Scientist: How does an antibody grip a surface where small hydrophobic side chains and glycines lie among arginines and aspartates? It has to cover the greasy parts without stranding a charge. That is the problem at this site on a MOSC domain-containing protein from Arsenicicoccus.

The target is: MATSVAPAWTLTGINVYPVKGEPGRSLRQAVLTDSGLVGDRAKKRPLLVATSRQADGDLRANLVVDMTDEELDGLQGQELRIGDVVVRLGARPSACDGLYAETVQGGDVLVGDRARVVRCCASF

The starting Fv, numbered sequentially along each chain, is: VH: QVQLVQSGAEVKKPGASVKVSCKASGYTFTSYSINWMRQAPGQGLEWMGWIIIEFRYPKYADKFQGRVTFTLDTSISTAYMELSRLRSDDTAVYYCARGKGASVLIPAYWGQGTLVTVSS VL: DVVMTQSPLSLPVTLGQPASISCRSSQSLDYYYGTTSLHWYLQKPGQSPQLLIYKVSNRASGVPDRFSGSGSGTDFTLKISRVEAEDVGVYYCMQGTNLKATFGQGTKLEIK

A model of the two together, with the target as the first chain:
């Protein structure tokens, strides 16, 4: 299946999990740092990005986007801009769906923000 | 309606600490961030950091890391900035500011400022 | 850290004439599509700073339309189409990229 060339996706969920094993908290808006979402517990891999279908189960995803699973998988290794933040999509977790991500540019993120692949210039 | 009222001027000796208060009114204190800035006499503005109140999560400018602490008393809608090991070049007016909307990146509503003088 | 450089540092202007203040960043502020975190403040004599322009070109509430902001990349400009006496003070640009902020040095606008 070819990856869609649609210009943008939508951030549909922001979730934090302050305590391991306890229910998470859905946020309307959040701040993304180099250490993950403010309000989330500290983790070695602090950020998990998932599709709406993947998040519909028990997946503890931090950022939920309205991509297909195939679209998300096709973005592995790419940078995704979501509102004022940029993340680099990385490896799949060994035990669950989604992609781990690293923060490239921190900032504010809101449910409803547009998500797009970053194609801009390299910095000096 | 949004109002930030800061504590009064202070005179301190080198090596001491100072704690400036910033009392908020006119909005839900825990729903917004507070930035701290300072301005030495005759000089420009300098950003010191911010705090996300809801999560008690501070970010400090690198220059102040290890000397500055942001704390809160949410029962009285008050943010605090404490600066330790004061030097004469810490003499400045210190400002708190609430962000525009929920953003931590746009200080928009500023307190009146607090003069801290560090002298022997 | 991103360094913000303003010019001029002193700007004497005749009442009713236009004024222009430049702000340059040490690295691009708009590498990523979307809003650019570049803001302008005015500090009138004896007062706290006030937000004039946010995200390059958006006027804050109550700011007259004679103030405008523009720019991209590393170069940003604040313009005042006709300077009024109440515009006297020090203007600062500020960037807020990547959860850190830095201010320019300030531009003192005076009526000559």

Colleague: Every structure and binding change here is computed, not measured. Heavy I52, F55 and Y57, with light L99, cover a patch around target V31, T33 and V38. Heavy E54 forms a salt bridge with target R25, and light K55 with target D84. This design is our reference until a variant beats it.

Scientist: If we swap in heavy S103K with light Y33Q and N98H, does the binder hold on any differently?

Colleague: Yes, its predicted hold weakens. Heavy K103 trades serine's hydrogen bond to target D108 for packing there and a salt bridge to D84. Light Q33 keeps the backbone bond to target R81. But light H98 loses asparagine's contacts with target Q105 and G106, and heavy Y57 leaves target T33. Those losses may outweigh the new bridge.

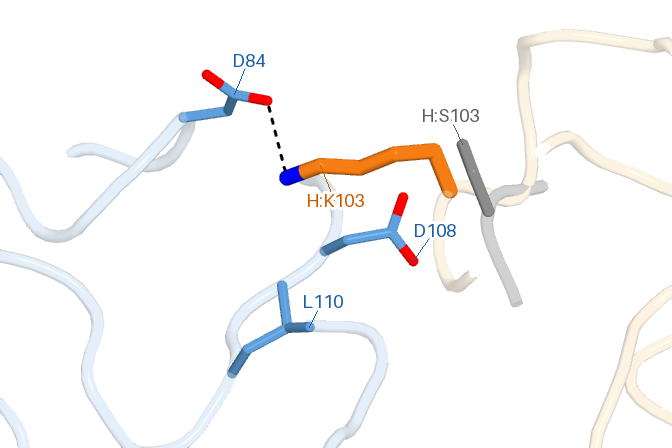
Heavy S103K near target D84, D108 and L110, with the old side chain gray, the new one orange and target residues blue. Each close-up shows one of several predicted models, with close polar atoms joined by dashes; a bond that most other predictions lack is treated as absent in the text.

Scientist: Which better describes heavy Y57N with light Y32A and G34D: stronger than the reference, or weaker?

Colleague: Far weaker, as predicted, with no reliable bound arrangement. The mutations remove heavy Y57's ring from target T33 and V38, and light Y32's from target V86 and V118, while adding an acid near target R81. Their effects can't be separated.

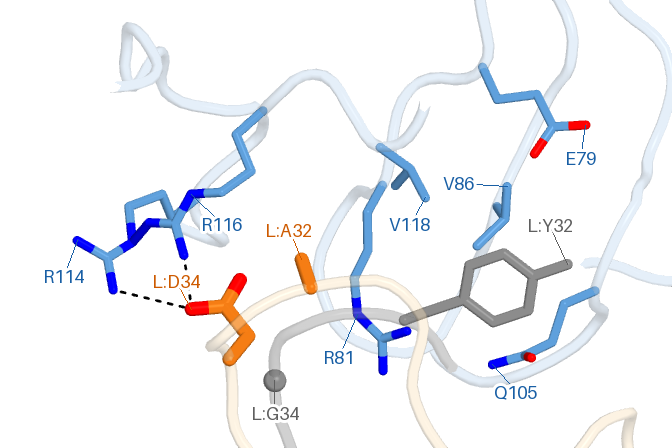
Light Y32A and G34D, with target residues including R81, V86 and V118.

Scientist: Rank light T35E against the reference: which binds more strongly?

Colleague: Neither; they look equivalent in the prediction. Both residues only graze target R81 and D84. Light D30 gains a salt bridge to target R81, without evident benefit.

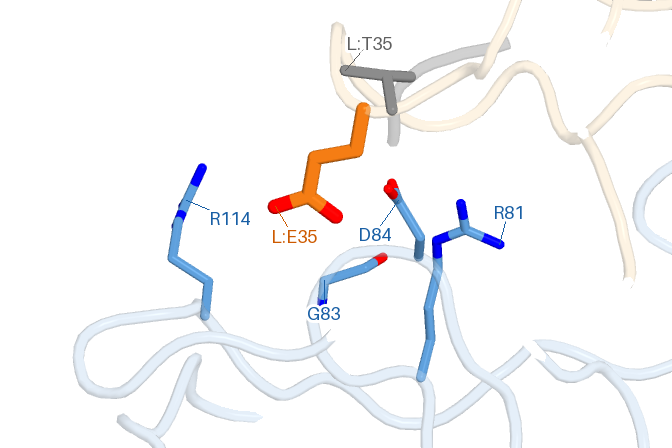
Light T35E beside target R81, G83, D84 and R114.

Scientist: Do heavy I52V and I53P with light Y32G reduce affinity?

Colleague: No, predicted affinity stays about level. The shorter heavy V52 keeps target V38 but loses V31, and heavy position 53 makes no lasting contact either way. Light G32 gives up tyrosine's packing and backbone bond. New contacts may compensate: heavy W50 reaches target V31, heavy S31 target Q29, and heavy V104 target D108.

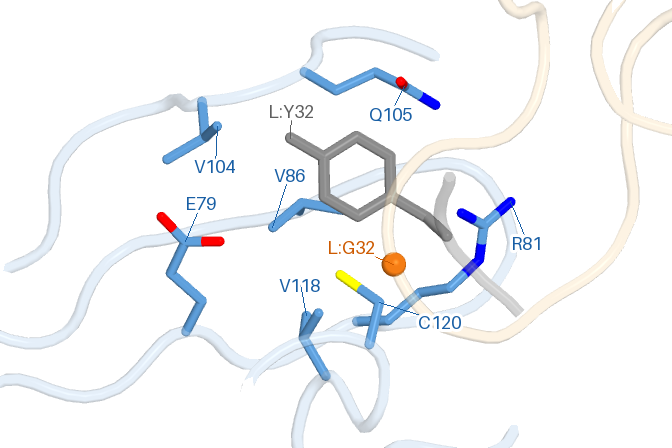
Light Y32G, with target residues including R81, V118 and C120.

Scientist: With heavy I52Y and light Y32L and T97P, does the hold change?

Colleague: Yes, the modelled hold falls sharply, and no dependable pose emerges. Tyrosine might crowd target V31 and V38, where heavy I52 fits. Light T97 has no stable contact, but proline could bend its loop. Both explanations are conjecture.

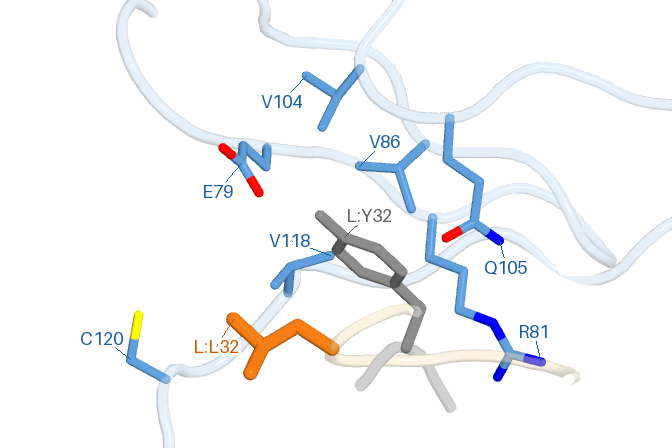
Light Y32L, with target residues including R81, V86 and V118.

Scientist: Is heavy E54S and Y57Q with light Y31Q a stronger binder or a weaker one?

Colleague: A much weaker one, by prediction, and its placement is uncertain. Light Y31 has no regular partner, so I suspect the loss of heavy E54's charge beside target R25 and heavy Y57's ring over target T33 and V38.

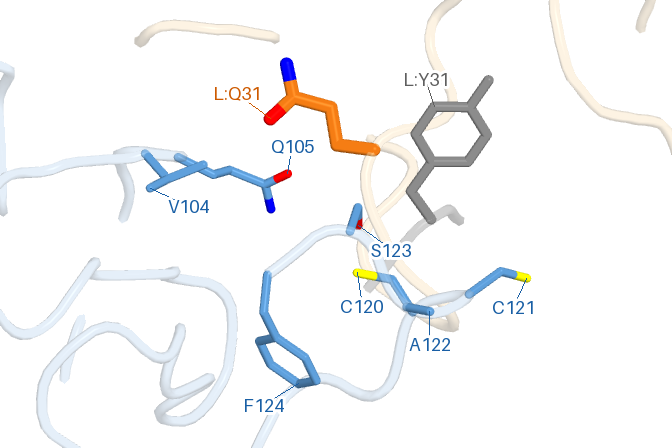
Light Y31Q, with target residues including V104, Q105 and C120.

Scientist: How do heavy E54A, Y57F and L105F together rank against the reference?

Colleague: The reference is predicted to bind more strongly. Heavy A54 loses the bridge to target R25, and heavy F57 keeps target V38 but not T33. Heavy F105 settles against target V31, G107 and D108, where leucine only skimmed D108. However, light L99 loses target V31 and G107, so the ring may merely displace a neighbour.

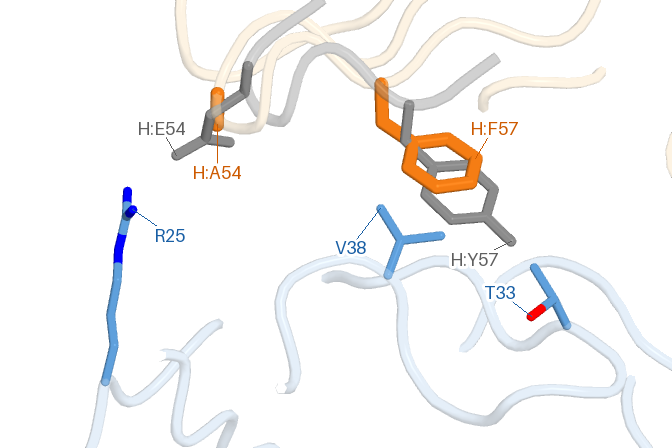
Heavy Y57F and E54A with target R25, T33 and V38.

Scientist: Does light L99F reduce affinity?

Colleague: Yes, computed affinity drops steeply. Leucine nestles against target V31, T33, G106 and G107, whereas phenylalanine yields no trustworthy pose. Packing against glycines means lying close to backbone, which probably leaves little room for a rigid ring.

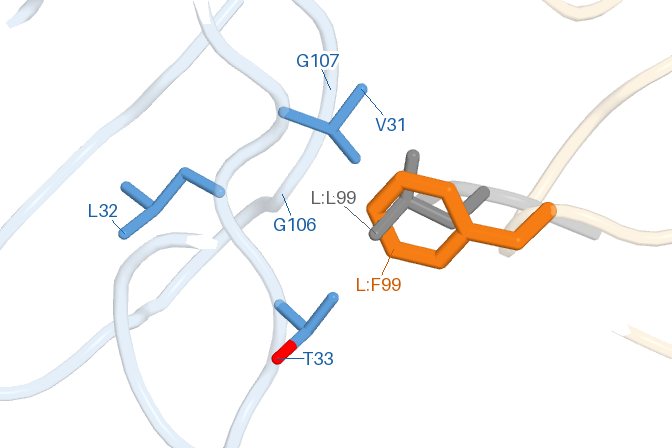
Light L99F, with target residues including V31, T33, G106 and G107.

Scientist: If we swap in light Y32S, is the hold any different?

Colleague: Not really; the prediction is about the same. Serine only brushes target R81, losing the backbone bond there and the packing on V86 and V118. Those contacts seem dispensable, which suggests looking to the accompanying mutations to explain the light Y32A and Y32L variants.

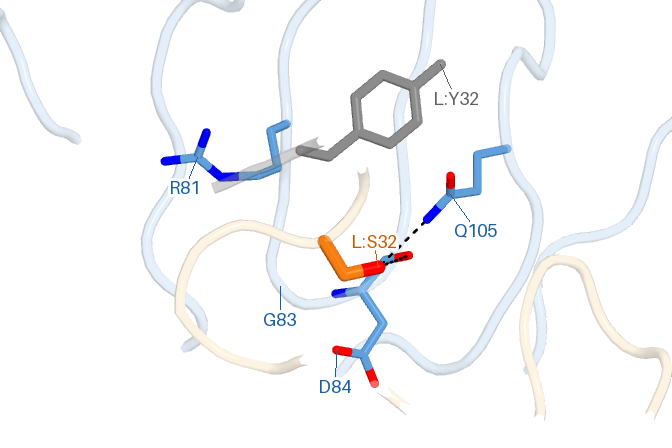
Light Y32S near target R81, G83, D84 and Q105, with the old binder laid onto the new pose.

Scientist: Which describes heavy Y57R: stronger or weaker?

Colleague: Weaker, in the model. Arginine still lies against target V38 but loses T33, as phenylalanine did. Tyrosine's ring and hydroxyl together may be what spans both.

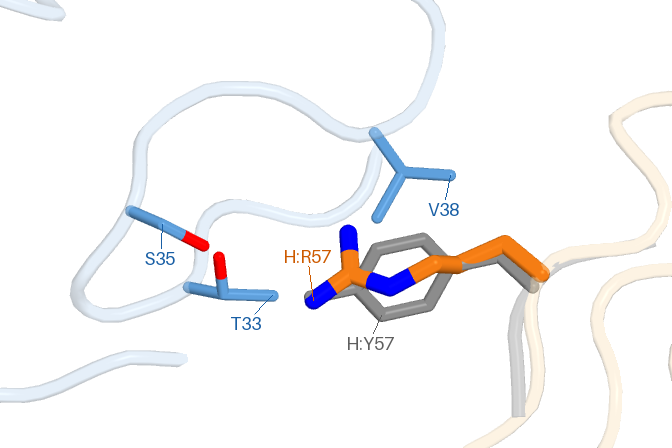
Heavy Y57R beside target T33, S35 and V38.

Scientist: Rank light N98Y against the reference.

Colleague: The reference is expected to bind far more strongly. Asparagine rests against target Q105 and hydrogen-bonds to the backbone of G106; with tyrosine, no convincing complex forms. Histidine also lost these contacts, so a compact amide seems to fit where rings don't.

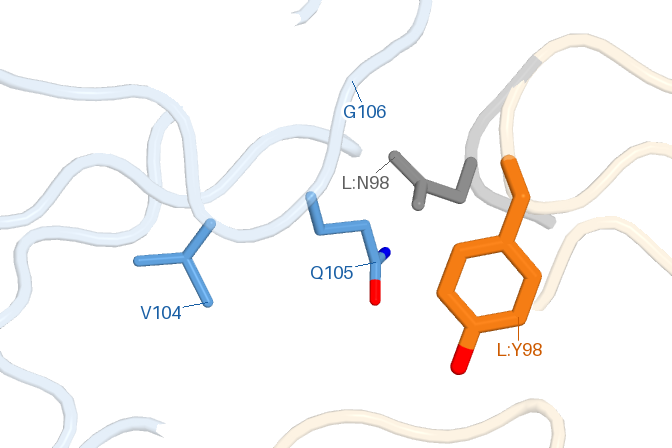
Light N98Y with target V104, Q105 and G106.

Scientist: Do light Y31F, Y32Q and Y33E reduce affinity?

Colleague: No, computed affinity is roughly unchanged. Light position 31 stays unengaged, while 32 and 33 lose their backbone bonds to target R81. Light E33 packs against target R114 and R116 and bridges to R116, but light K55 loses its bridge to target D84. It looks like an even trade, and the starting design remains the reference.

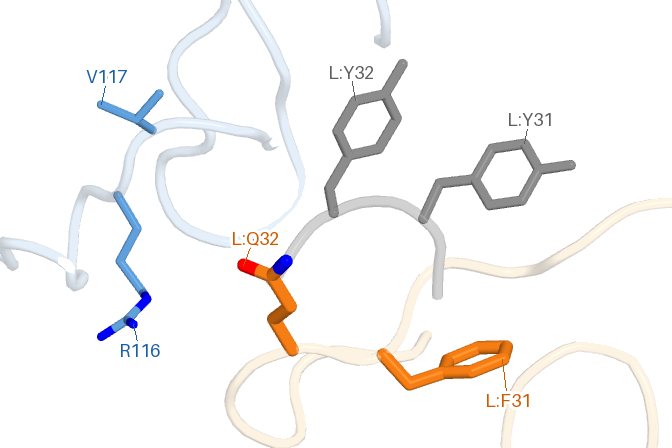
Light Y32Q and Y31F near target R116 and V117, with the old binder laid onto the new pose.

Scientist: If we swap in light T35E, T36I and S37N, does it hold on differently?

Colleague: Yes, it is predicted to hold on better, and becomes the reference. Light E35 now makes a backbone hydrogen bond with target R81, despite sitting near the like-charged D84. Light position 36 stays out of steady contact, and light N37 just reaches target D84. Since T35E alone was neutral, one or both neighbouring mutations seem needed, perhaps to position the loop.

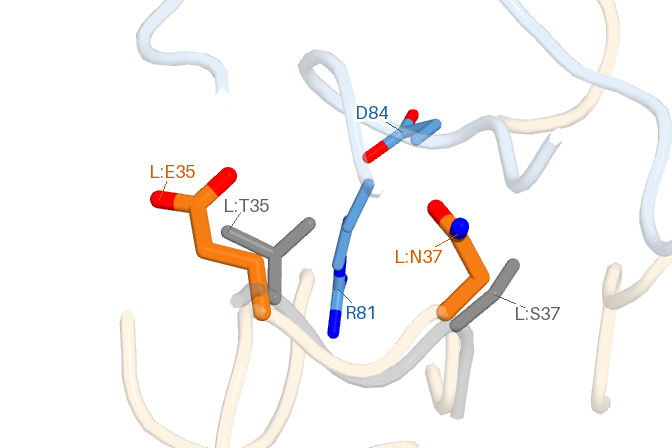
Light T35E and S37N beside target R81 and D84.

Scientist: On that reference, does heavy A102G make a stronger binder or a weaker one?

Colleague: A stronger one, by prediction, so it is carried forward. Alanine packs against target Q29, while glycine only skims Q29 and D108. Less contact doesn't explain a gain; glycine may let the loop settle more comfortably.

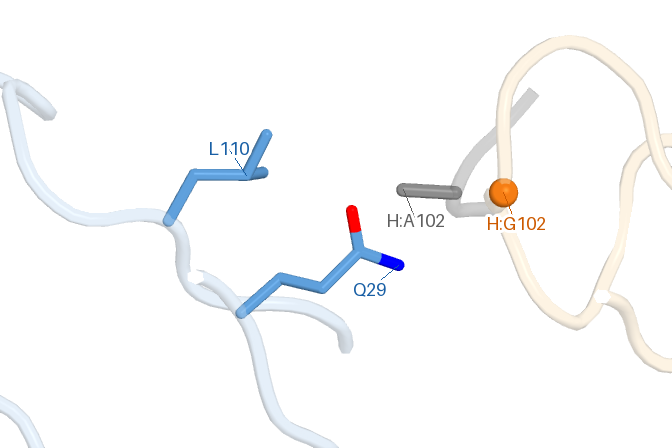
Heavy A102G near target Q29 and L110.

Scientist: Rank heavy G99N against this updated reference.

Colleague: The variant appears stronger in the model, and is kept. Neither residue touches the target consistently, so the contacts offer no explanation.

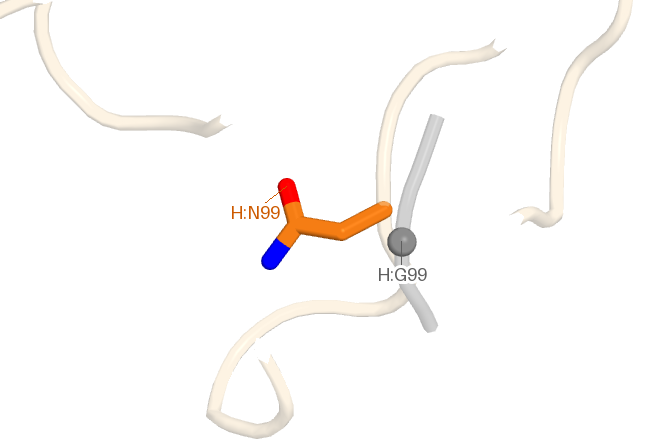
Heavy G99N, with no target residue close enough to be drawn.

Scientist: Which design is best overall?

Colleague: That one, combining light T35E, T36I and S37N with heavy A102G and G99N. It is predicted to bind far better than the start, with a confidently modelled interface.

Its sequence is: VH: QVQLVQSGAEVKKPGASVKVSCKASGYTFTSYSINWMRQAPGQGLEWMGWIIIEFRYPKYADKFQGRVTFTLDTSISTAYMELSRLRSDDTAVYYCARNKGGSVLIPAYWGQGTLVTVSS VL: DVVMTQSPLSLPVTLGQPASISCRSSQSLDYYYGEINLHWYLQKPGQSPQLLIYKVSNRASGVPDRFSGSGSGTDFTLKISRVEAEDVGVYYCMQGTNLKATFGQGTKLEIK

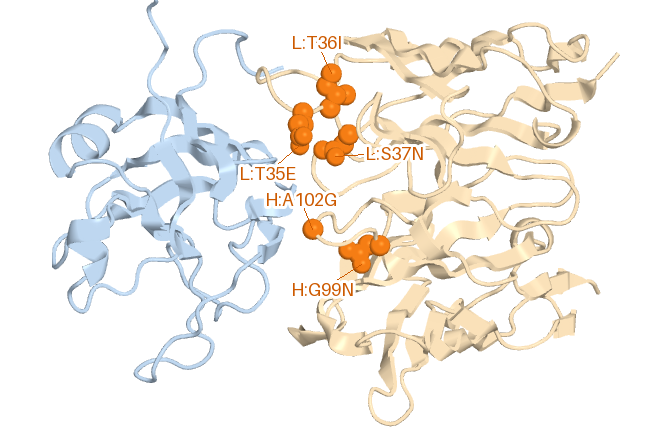
The whole final complex, with the target pale blue, the binder pale orange and side chains that differ from the start as orange spheres.

Scientist: So what does this target want from a binder?

Colleague: The predictions favor closely fitted hydrophobic cover over target V31, T33 and V38: aliphatic side chains at heavy I52, heavy V104 and light L99, and rings at heavy F55 and Y57. They favor a small amide at light N98 for the target G106 backbone. Heavy E54 and light K55 supply matching charges for target R25 and D84, though neither is tested alone.

They disfavor rings at light 98 and 99, and replacing heavy Y57. Light Y32 can shrink at little cost, and an extra salt bridge guarantees nothing. The predicted gains come from keeping the central contacts while adjusting nearby loops, with glutamate, isoleucine and asparagine together at light 35 to 37, glycine at heavy 102 and asparagine at heavy 99.